# Exploring a nanobody interface with a Sphingobacterium DUF7674 protein

The starting design is a nanobody modelled against a helical face of its target, a DUF7674 domain-containing protein from Sphingobacterium. All structures and binding effects here are computed, not measured, and may be mistaken.

Target: MKPLEEIDVFIFDTLTGILFDKVPEYKKIVEMGEDSFFSDRSTYLFMNEFATYLGGQIVADRTSPFVESSFDYINYIGQSHNCEIINIVHVGILEILYTEEGVDREWVKMNLSEKLQPYFKAWSNYYR

Starting nanobody: EVQLVESGGGLVQAGGSLRLSCVASGITVSETVLAWYRQPPGNERDWVATIVRDSTYYADSVKGRFTVSRDNAKNTLYLQMNSLEPEDTATYYCWDFLSNIWGQGTLVTVSS

Computed backbone of the complex, before any changes:
Amino acid sequence: MKPLEEIDVFIFDTLTGILFDKVPEYKKIVEMGEDSFFSDRSTYLFMNEFATYLGGQIVADRTSPFVESSFDYINYIGQSHNCEIINIVHVGILEILYTEEGVDREWVKMNLSEKLQPYFKAWSNYYR
Amino acid sequence: EVQLVESGGGLVQAGGSLRLSCVASGITVSETVLAWYRQPPGNERDWVATIVRDSTYYADSVKGRFTVSRDNAKNTLYLQMNSLEPEDTATYYCWDFLSNIWGQGTLVTVSS
């Protein structure tokens, strides 16, 4: 199995491809920025930005198609057997959703897959 | 029990073409996310292309020259490589996102 540094570089592009396929509205948002988000050092930052935007959308309308598709994405990539992908979900997405102001943690947990719920709940050890 | 087997690699002159195949078992290629990666000699593994349902995504270095496709009846993913350059020399790997299974690789050598 390949070292972690290879995983950080190589899996980012596949993760963004899946995101843009499942949540095409977010693709438009990223493209409007005109900045390159896609450097190897930005995998966690990219997911933090996605999760922050999602948190705002949850507060605004948690029943919107964007929010539904975003949870479909999160739950889908969380099925991967790749440990770095799971860590990106845990640290890159779920921590942000757990700490985002105004976001209902119980509602988020109920919309996560059974596999991901423990990763989300674990943040209670670090945050009130 | 997921297996991916690449084939179709070989020696080719610059400007030439090759088509790589990745035969899958234990998964259905139309229902999963698959990607091609390559590892040049002495270097790290680089992303080449990903297919997600009907969407395809390519590294900048191969856009316009490489095309990923699949044949659902044969449960096979293809990489059509055109206008090959010596920098395309690498072992090419097929990868299944969900299972995190890699194939054994197939060597492509592009001579100048």

Numbering is sequential along each chain, rather than following an antibody scheme.

The nanobody's framework and CDR2 lie along the target helix carrying T14, I18 and D21. Its CDR3 places F97 among target L15, I18, Y76, I77 and I85, and runs beside the target's S80–N82 loop. Each candidate is made from and compared with the current lead, initially this design.

## 1. V33F+R53Y

Up, down or flat: how does V33F+R53Y affect predicted binding?

Result: Sharply down. No reliable pose emerges. In CDR1, V33 rests against target I18 and Y76, where phenylalanine may not fit. In CDR2, tyrosine cannot reproduce R53's salt bridge to target D21. Either could be responsible.

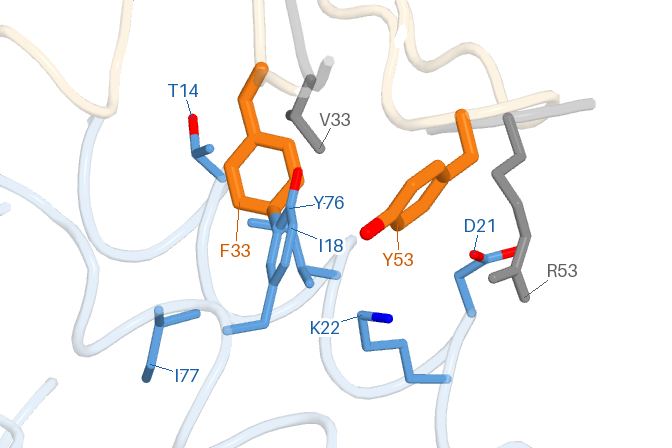
V33F+R53Y near target I18, D21, K22 and Y76, with old side chains gray, new ones orange and target residues blue. Throughout, dashed lines are the polar contacts of just the one model drawn; a bond that most other predictions lack is treated as absent in the text.

## 2. V52F

Does V52F improve predicted binding?

Result: No, a large regression. This CDR2 valine touches target I18 and D21; phenylalanine trades I18 for K22. Framework Y37 also loses its hydrogen bond to the target's F10 backbone, suggesting that the ring shifts the nanobody.

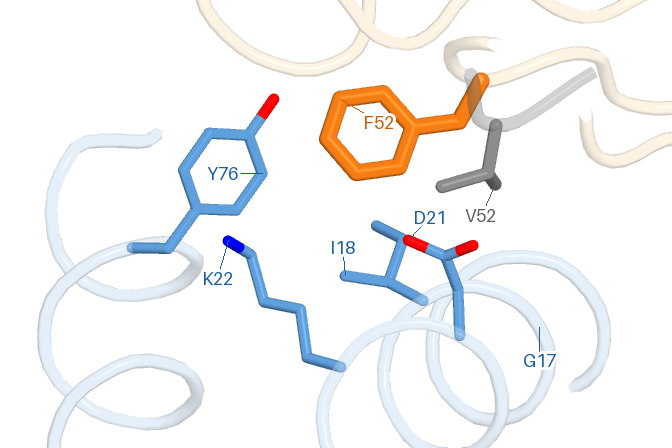
V52F beside target I18, D21 and K22.

## 3. V33T+N100D

Is predicted binding preserved, improved or reduced following V33T+N100D?

Result: Improved, making this the current lead. Threonine, shaped like valine, keeps target I18 and adds a hydroxyl, forming a hydrogen bond to Y76. In CDR3, D100 retains asparagine's contacts with target H81 and N82. The new bond may help, but neither substitution is tested alone.

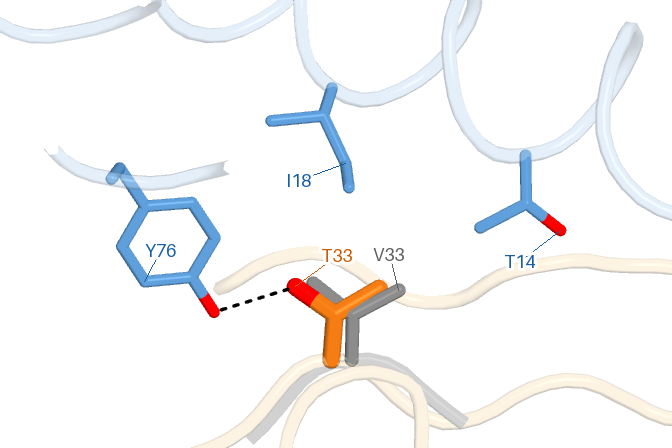
V33T beside target I18 and Y76.

## 4. R53E+S99Y

True or false: R53E+S99Y changes predicted binding very little.

Result: False; it deteriorates. The salt bridge moves from target D21 to K22, leaving E53 near like-charged D21. In CDR3, Y99 leans on target H81, which serine only grazes, but its neighbours F97 and L98 lose target T14 and Y76 respectively. Those losses may outweigh the gain.

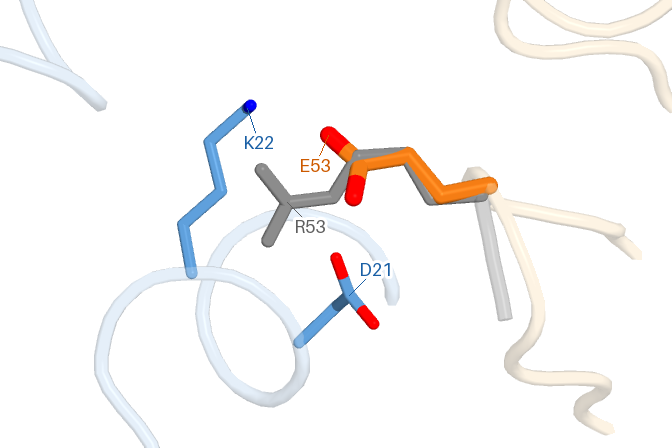
R53E beside target D21 and K22.

## 5. D100T

Does D100T send predicted binding up, down or nowhere?

Result: Far down, with no dependable pose. Aspartate, like asparagine before it, lies against target H81 and hydrogen-bonds to N82. Threonine branches closer to the backbone and probably cannot match that geometry.

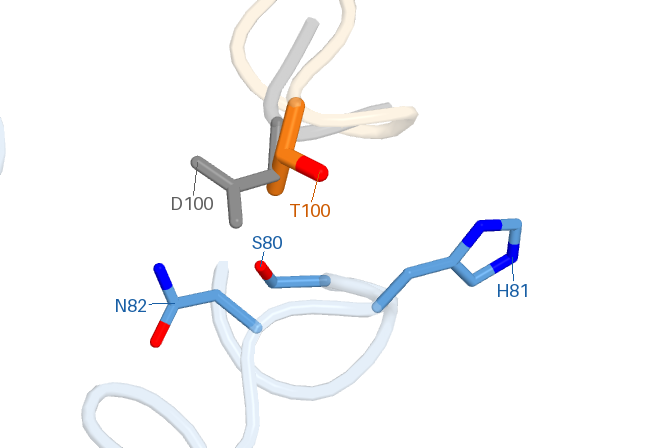
D100T beside target S80, H81 and N82.

## 6. S55T+D100S

Is S55T+D100S a predicted improvement?

Result: No, a major regression. In CDR2, S55 hydrogen-bonds to target D21, which threonine scarcely reaches. S100 keeps the bond to target N82 but loses H81. Both losses could contribute.

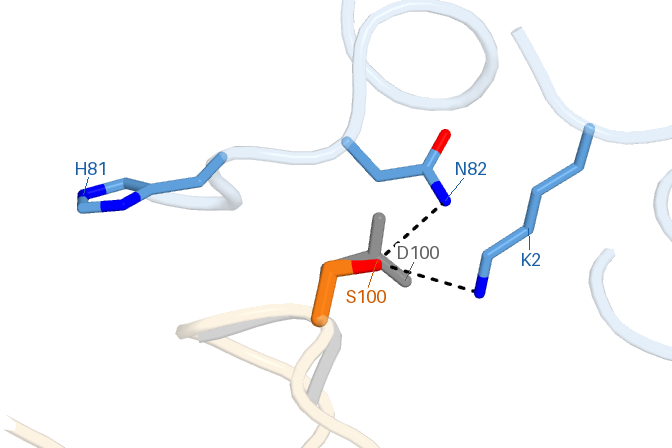
D100S beside target H81 and N82.

## 7. S55H+F97W

Does S55H+F97W preserve, improve or reduce predicted binding?

Result: It reduces it greatly, and the complex cannot be placed with confidence. Tryptophan may overfill F97's hydrophobic pocket, while histidine may be too bulky to replace serine at target D21.

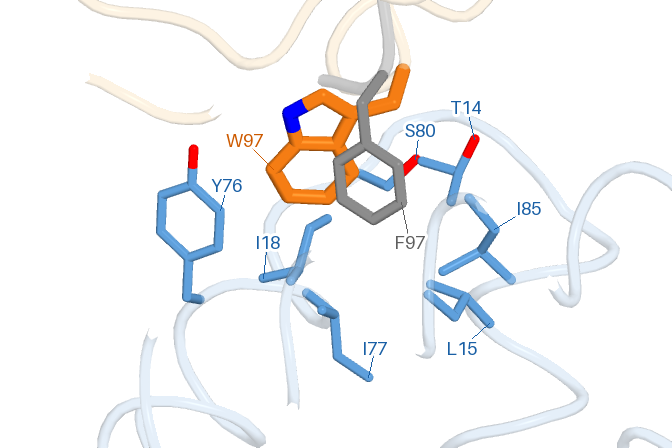
F97W among target L15, I18, Y76, I77 and I85.

## 8. F97Q

True or false: F97Q leaves predicted binding about the same.

Result: False; it deteriorates severely. Phenylalanine fits against target T14, L15, I18, Y76, I77, S80 and I85, whereas glutamine merely brushes T14, S80 and I85. A flexible, polar side chain appears to be a poor replacement for the nonpolar ring.

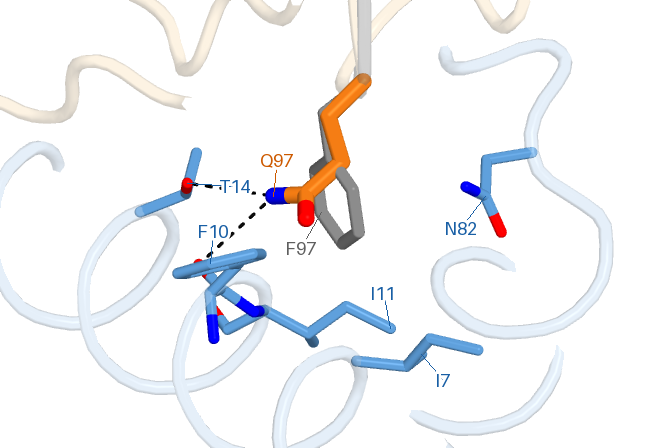
F97Q near target I11, T14 and N82, with the models superimposed.

## 9. F97Y+D100L

Up, down or flat: what is predicted for F97Y+D100L?

Result: Steeply down, without a credible pose. Tyrosine brings a hydroxyl to a largely nonpolar pocket, and leucine's side chain cannot hydrogen-bond to target N82. Either might unsettle CDR3.

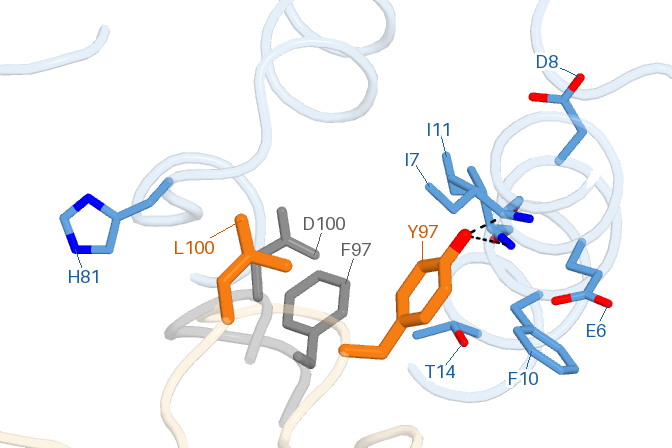
F97Y+D100L with target F10, I11, T14 and H81.

## 10. S55T+F97Y

Does S55T+F97Y represent an improvement in modelled binding?

Result: No, a large regression, in a different pose. T55 loses target D21, while Y97 leaves the pocket for target I11 and a backbone hydrogen bond to N82. The pocket may reject the hydroxyl, although S55T clouds that reading.

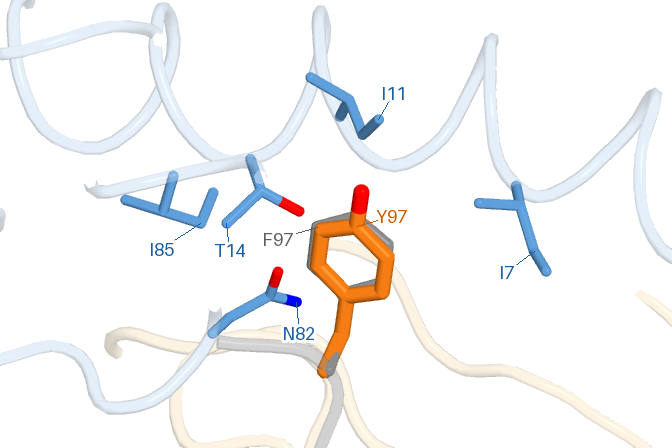
F97Y near target I11, N82 and I85, with the models superimposed.

## 11. A35Q

Is predicted binding preserved, improved or reduced by A35Q?

Result: Greatly reduced; the pose becomes uncertain. This CDR1 alanine only just meets target T14. Light contact need not mean spare room, and glutamine is probably too large.

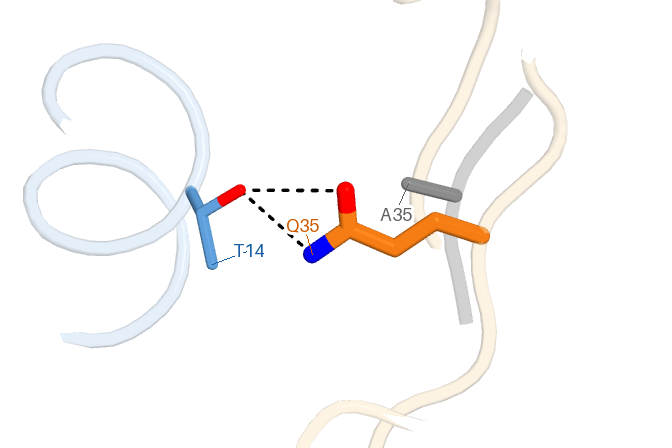
A35Q beside target T14.

## 12. V29I+R53D

True or false: V29I+R53D hardly changes predicted binding.

Result: False; it improves, and this becomes the current lead. D53 swaps arginine's salt bridge to target D21 for one to K22, and touches D21 despite their shared charge. Glutamate's similar bridge accompanies a decline in candidate 4, so length or the partner substitution may matter. CDR1 position 29 has no stable target contact either way, though an indirect effect is possible.

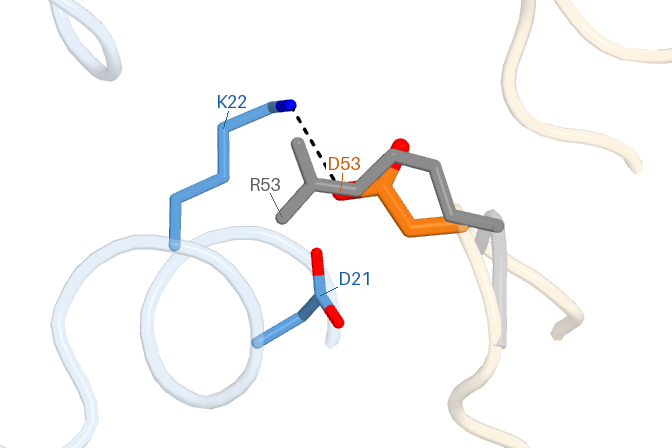
R53D beside target D21 and K22.

## 13. Y57W

Up, down or flat: where does Y57W take predicted binding?

Result: Up, so it joins the current lead. Both CDR2 rings cover target G17 and F20. Tryptophan gives up D21, hydrogen-bonds to the G17 backbone instead and reaches K27. Glycine's lack of a side chain plausibly leaves room for the broader ring.

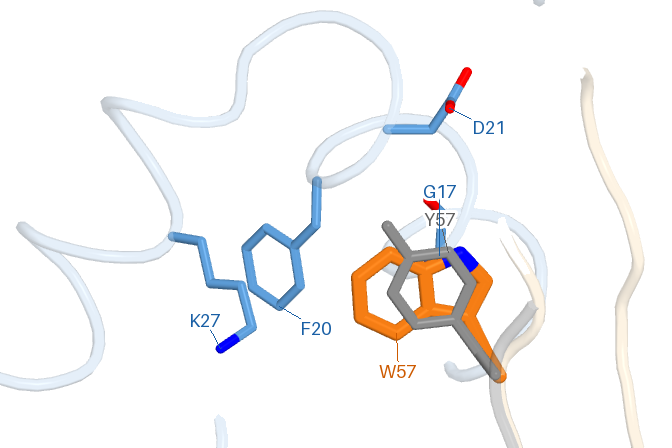
Y57W beside target G17, F20, D21 and K27.

## 14. E31V+S55K

Does E31V+S55K improve predicted binding?

Result: No, a severe regression. In CDR1, valine loses E31's faint contact with target Y76. K55 replaces serine's hydrogen bond to target D21 with a salt bridge. That looks favorable, and the contacts do not readily explain the drop.

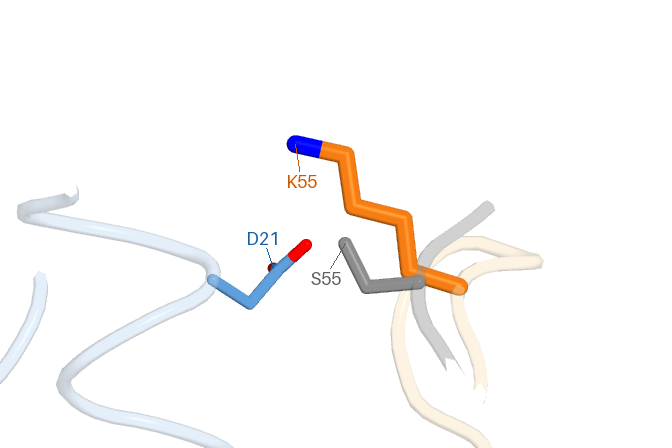
S55K beside target D21.

## 15. F97A+L98D

Following F97A+L98D, is predicted binding preserved, improved or reduced?

Result: Heavily reduced, with no trustworthy pose. Alanine would leave the pocket mostly empty, and aspartate puts a charge where L98 nestles against target Y76 and Q79. Both remove hydrophobic surface from CDR3.

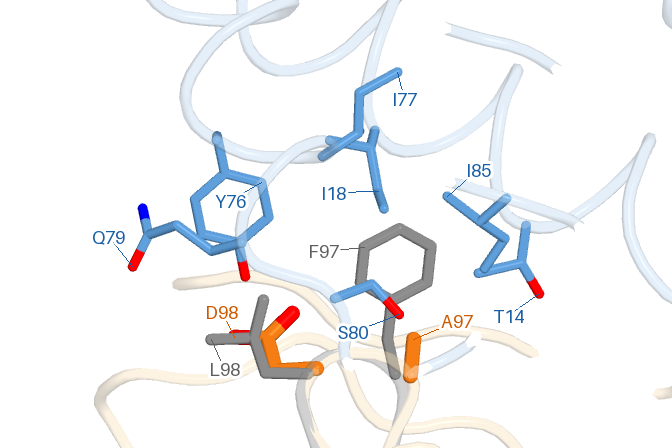
F97A+L98D overlaid on the earlier pose, near target I18, Y76, Q79 and I85.

## 16. V52Y+D100H

True or false: V52Y+D100H has little effect on predicted binding.

Result: False; it deteriorates markedly. Y52 keeps valine's contacts and adds target K22 and Y76, but nanobody D53 loses its salt bridge and Y37 its hydrogen bond to target T14. H100 holds target N82 but loses H81. The new contacts apparently fail to compensate.

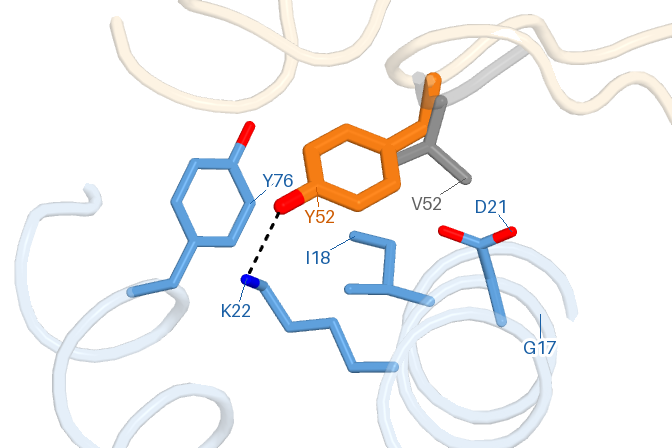
V52Y beside target I18, D21, K22 and Y76.

## 17. V52H

Is predicted binding up, down or flat with V52H?

Result: Down. Histidine leaves target I18 and D21 for Y76, and nanobody D53 again loses its bridge to target K22. Every ring tried here disturbs other contacts, suggesting that the site suits a compact side chain.

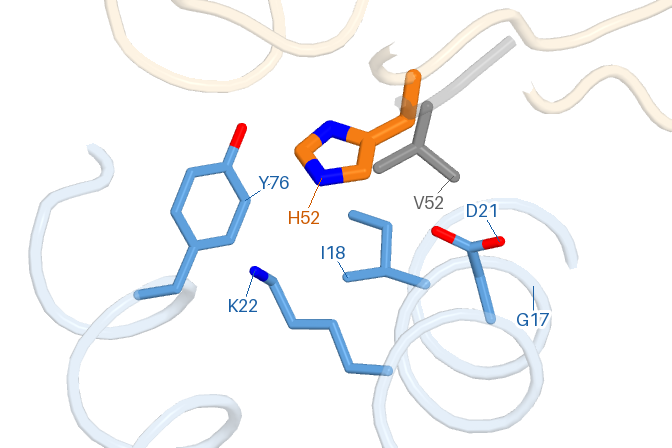
V52H beside target I18, D21 and Y76.

## 18. W57Y+D100A

Is W57Y+D100A expected to improve binding?

Result: No, it is a large regression. Tyrosine loses target K27 and moves the hydrogen bond back to the D21 backbone, undoing an earlier gain. A100 still touches target H81 and N82, but its lost hydrogen bond probably adds to the cost.

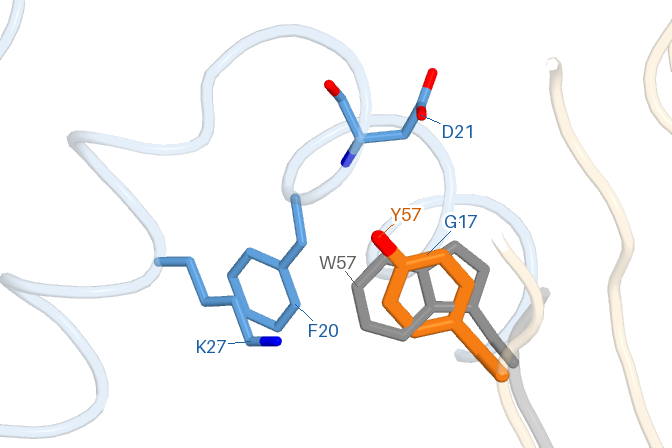
W57Y beside target G17, F20, D21 and K27.

## 19. D53N+W95T

Does D53N+W95T leave predicted binding preserved, improved or reduced?

Result: Strongly reduced. Neutral N53 hydrogen-bonds to target D21 but forfeits the K22 salt bridge. In CDR3, threonine loses W95's hold on target T14 and I85, and F97 slips from target Y76 and I77. W95 may brace F97, though its effect is not isolated.

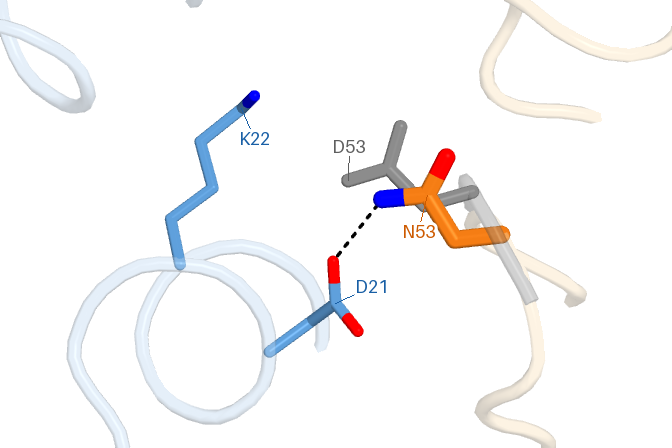
D53N beside target D21 and K22.

## What this target wants from a binder

The best design is candidate 13, carrying V29I+V33T+R53D+Y57W+N100D. Its modelled interface is confident, and its predicted binding is far better than the starting design's.

Final nanobody: EVQLVESGGGLVQAGGSLRLSCVASGITISETTLAWYRQPPGNERDWVATIVDDSTWYADSVKGRFTVSRDNAKNTLYLQMNSLEPEDTATYYCWDFLSDIWGQGTLVTVSS

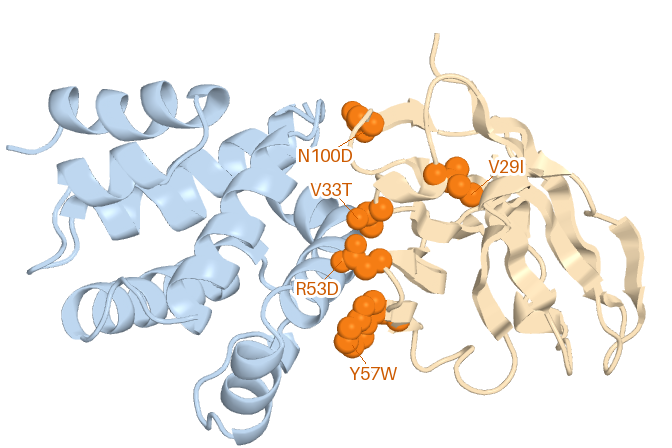
The final complex, with the target pale blue, the nanobody pale orange and the changed side chains as orange spheres.

The predictions favor a hydrophobic CDR3 anchor: phenylalanine at 97 in the pocket around target L15, I18, Y76, I77 and I85, flanked by W95 and L98. Position 100 suits aspartate or asparagine, which both touch target H81 and hydrogen-bond to N82.

Along the target's T14–K22 helix, they favor compact A35 and V52, with tryptophan at 57 over target G17 and F20. Nanobody Y37 and T50 hydrogen-bond to target T14 in the final model. With less certainty, because these changes come in pairs, they favor T33 for target Y76, D53 for K22 and S55 for D21.

They argue against rings at 52, extra bulk at 35, glutamine at 97 and threonine at 100. New contacts that displace existing ones, even salt bridges, are no guarantee of better predicted binding.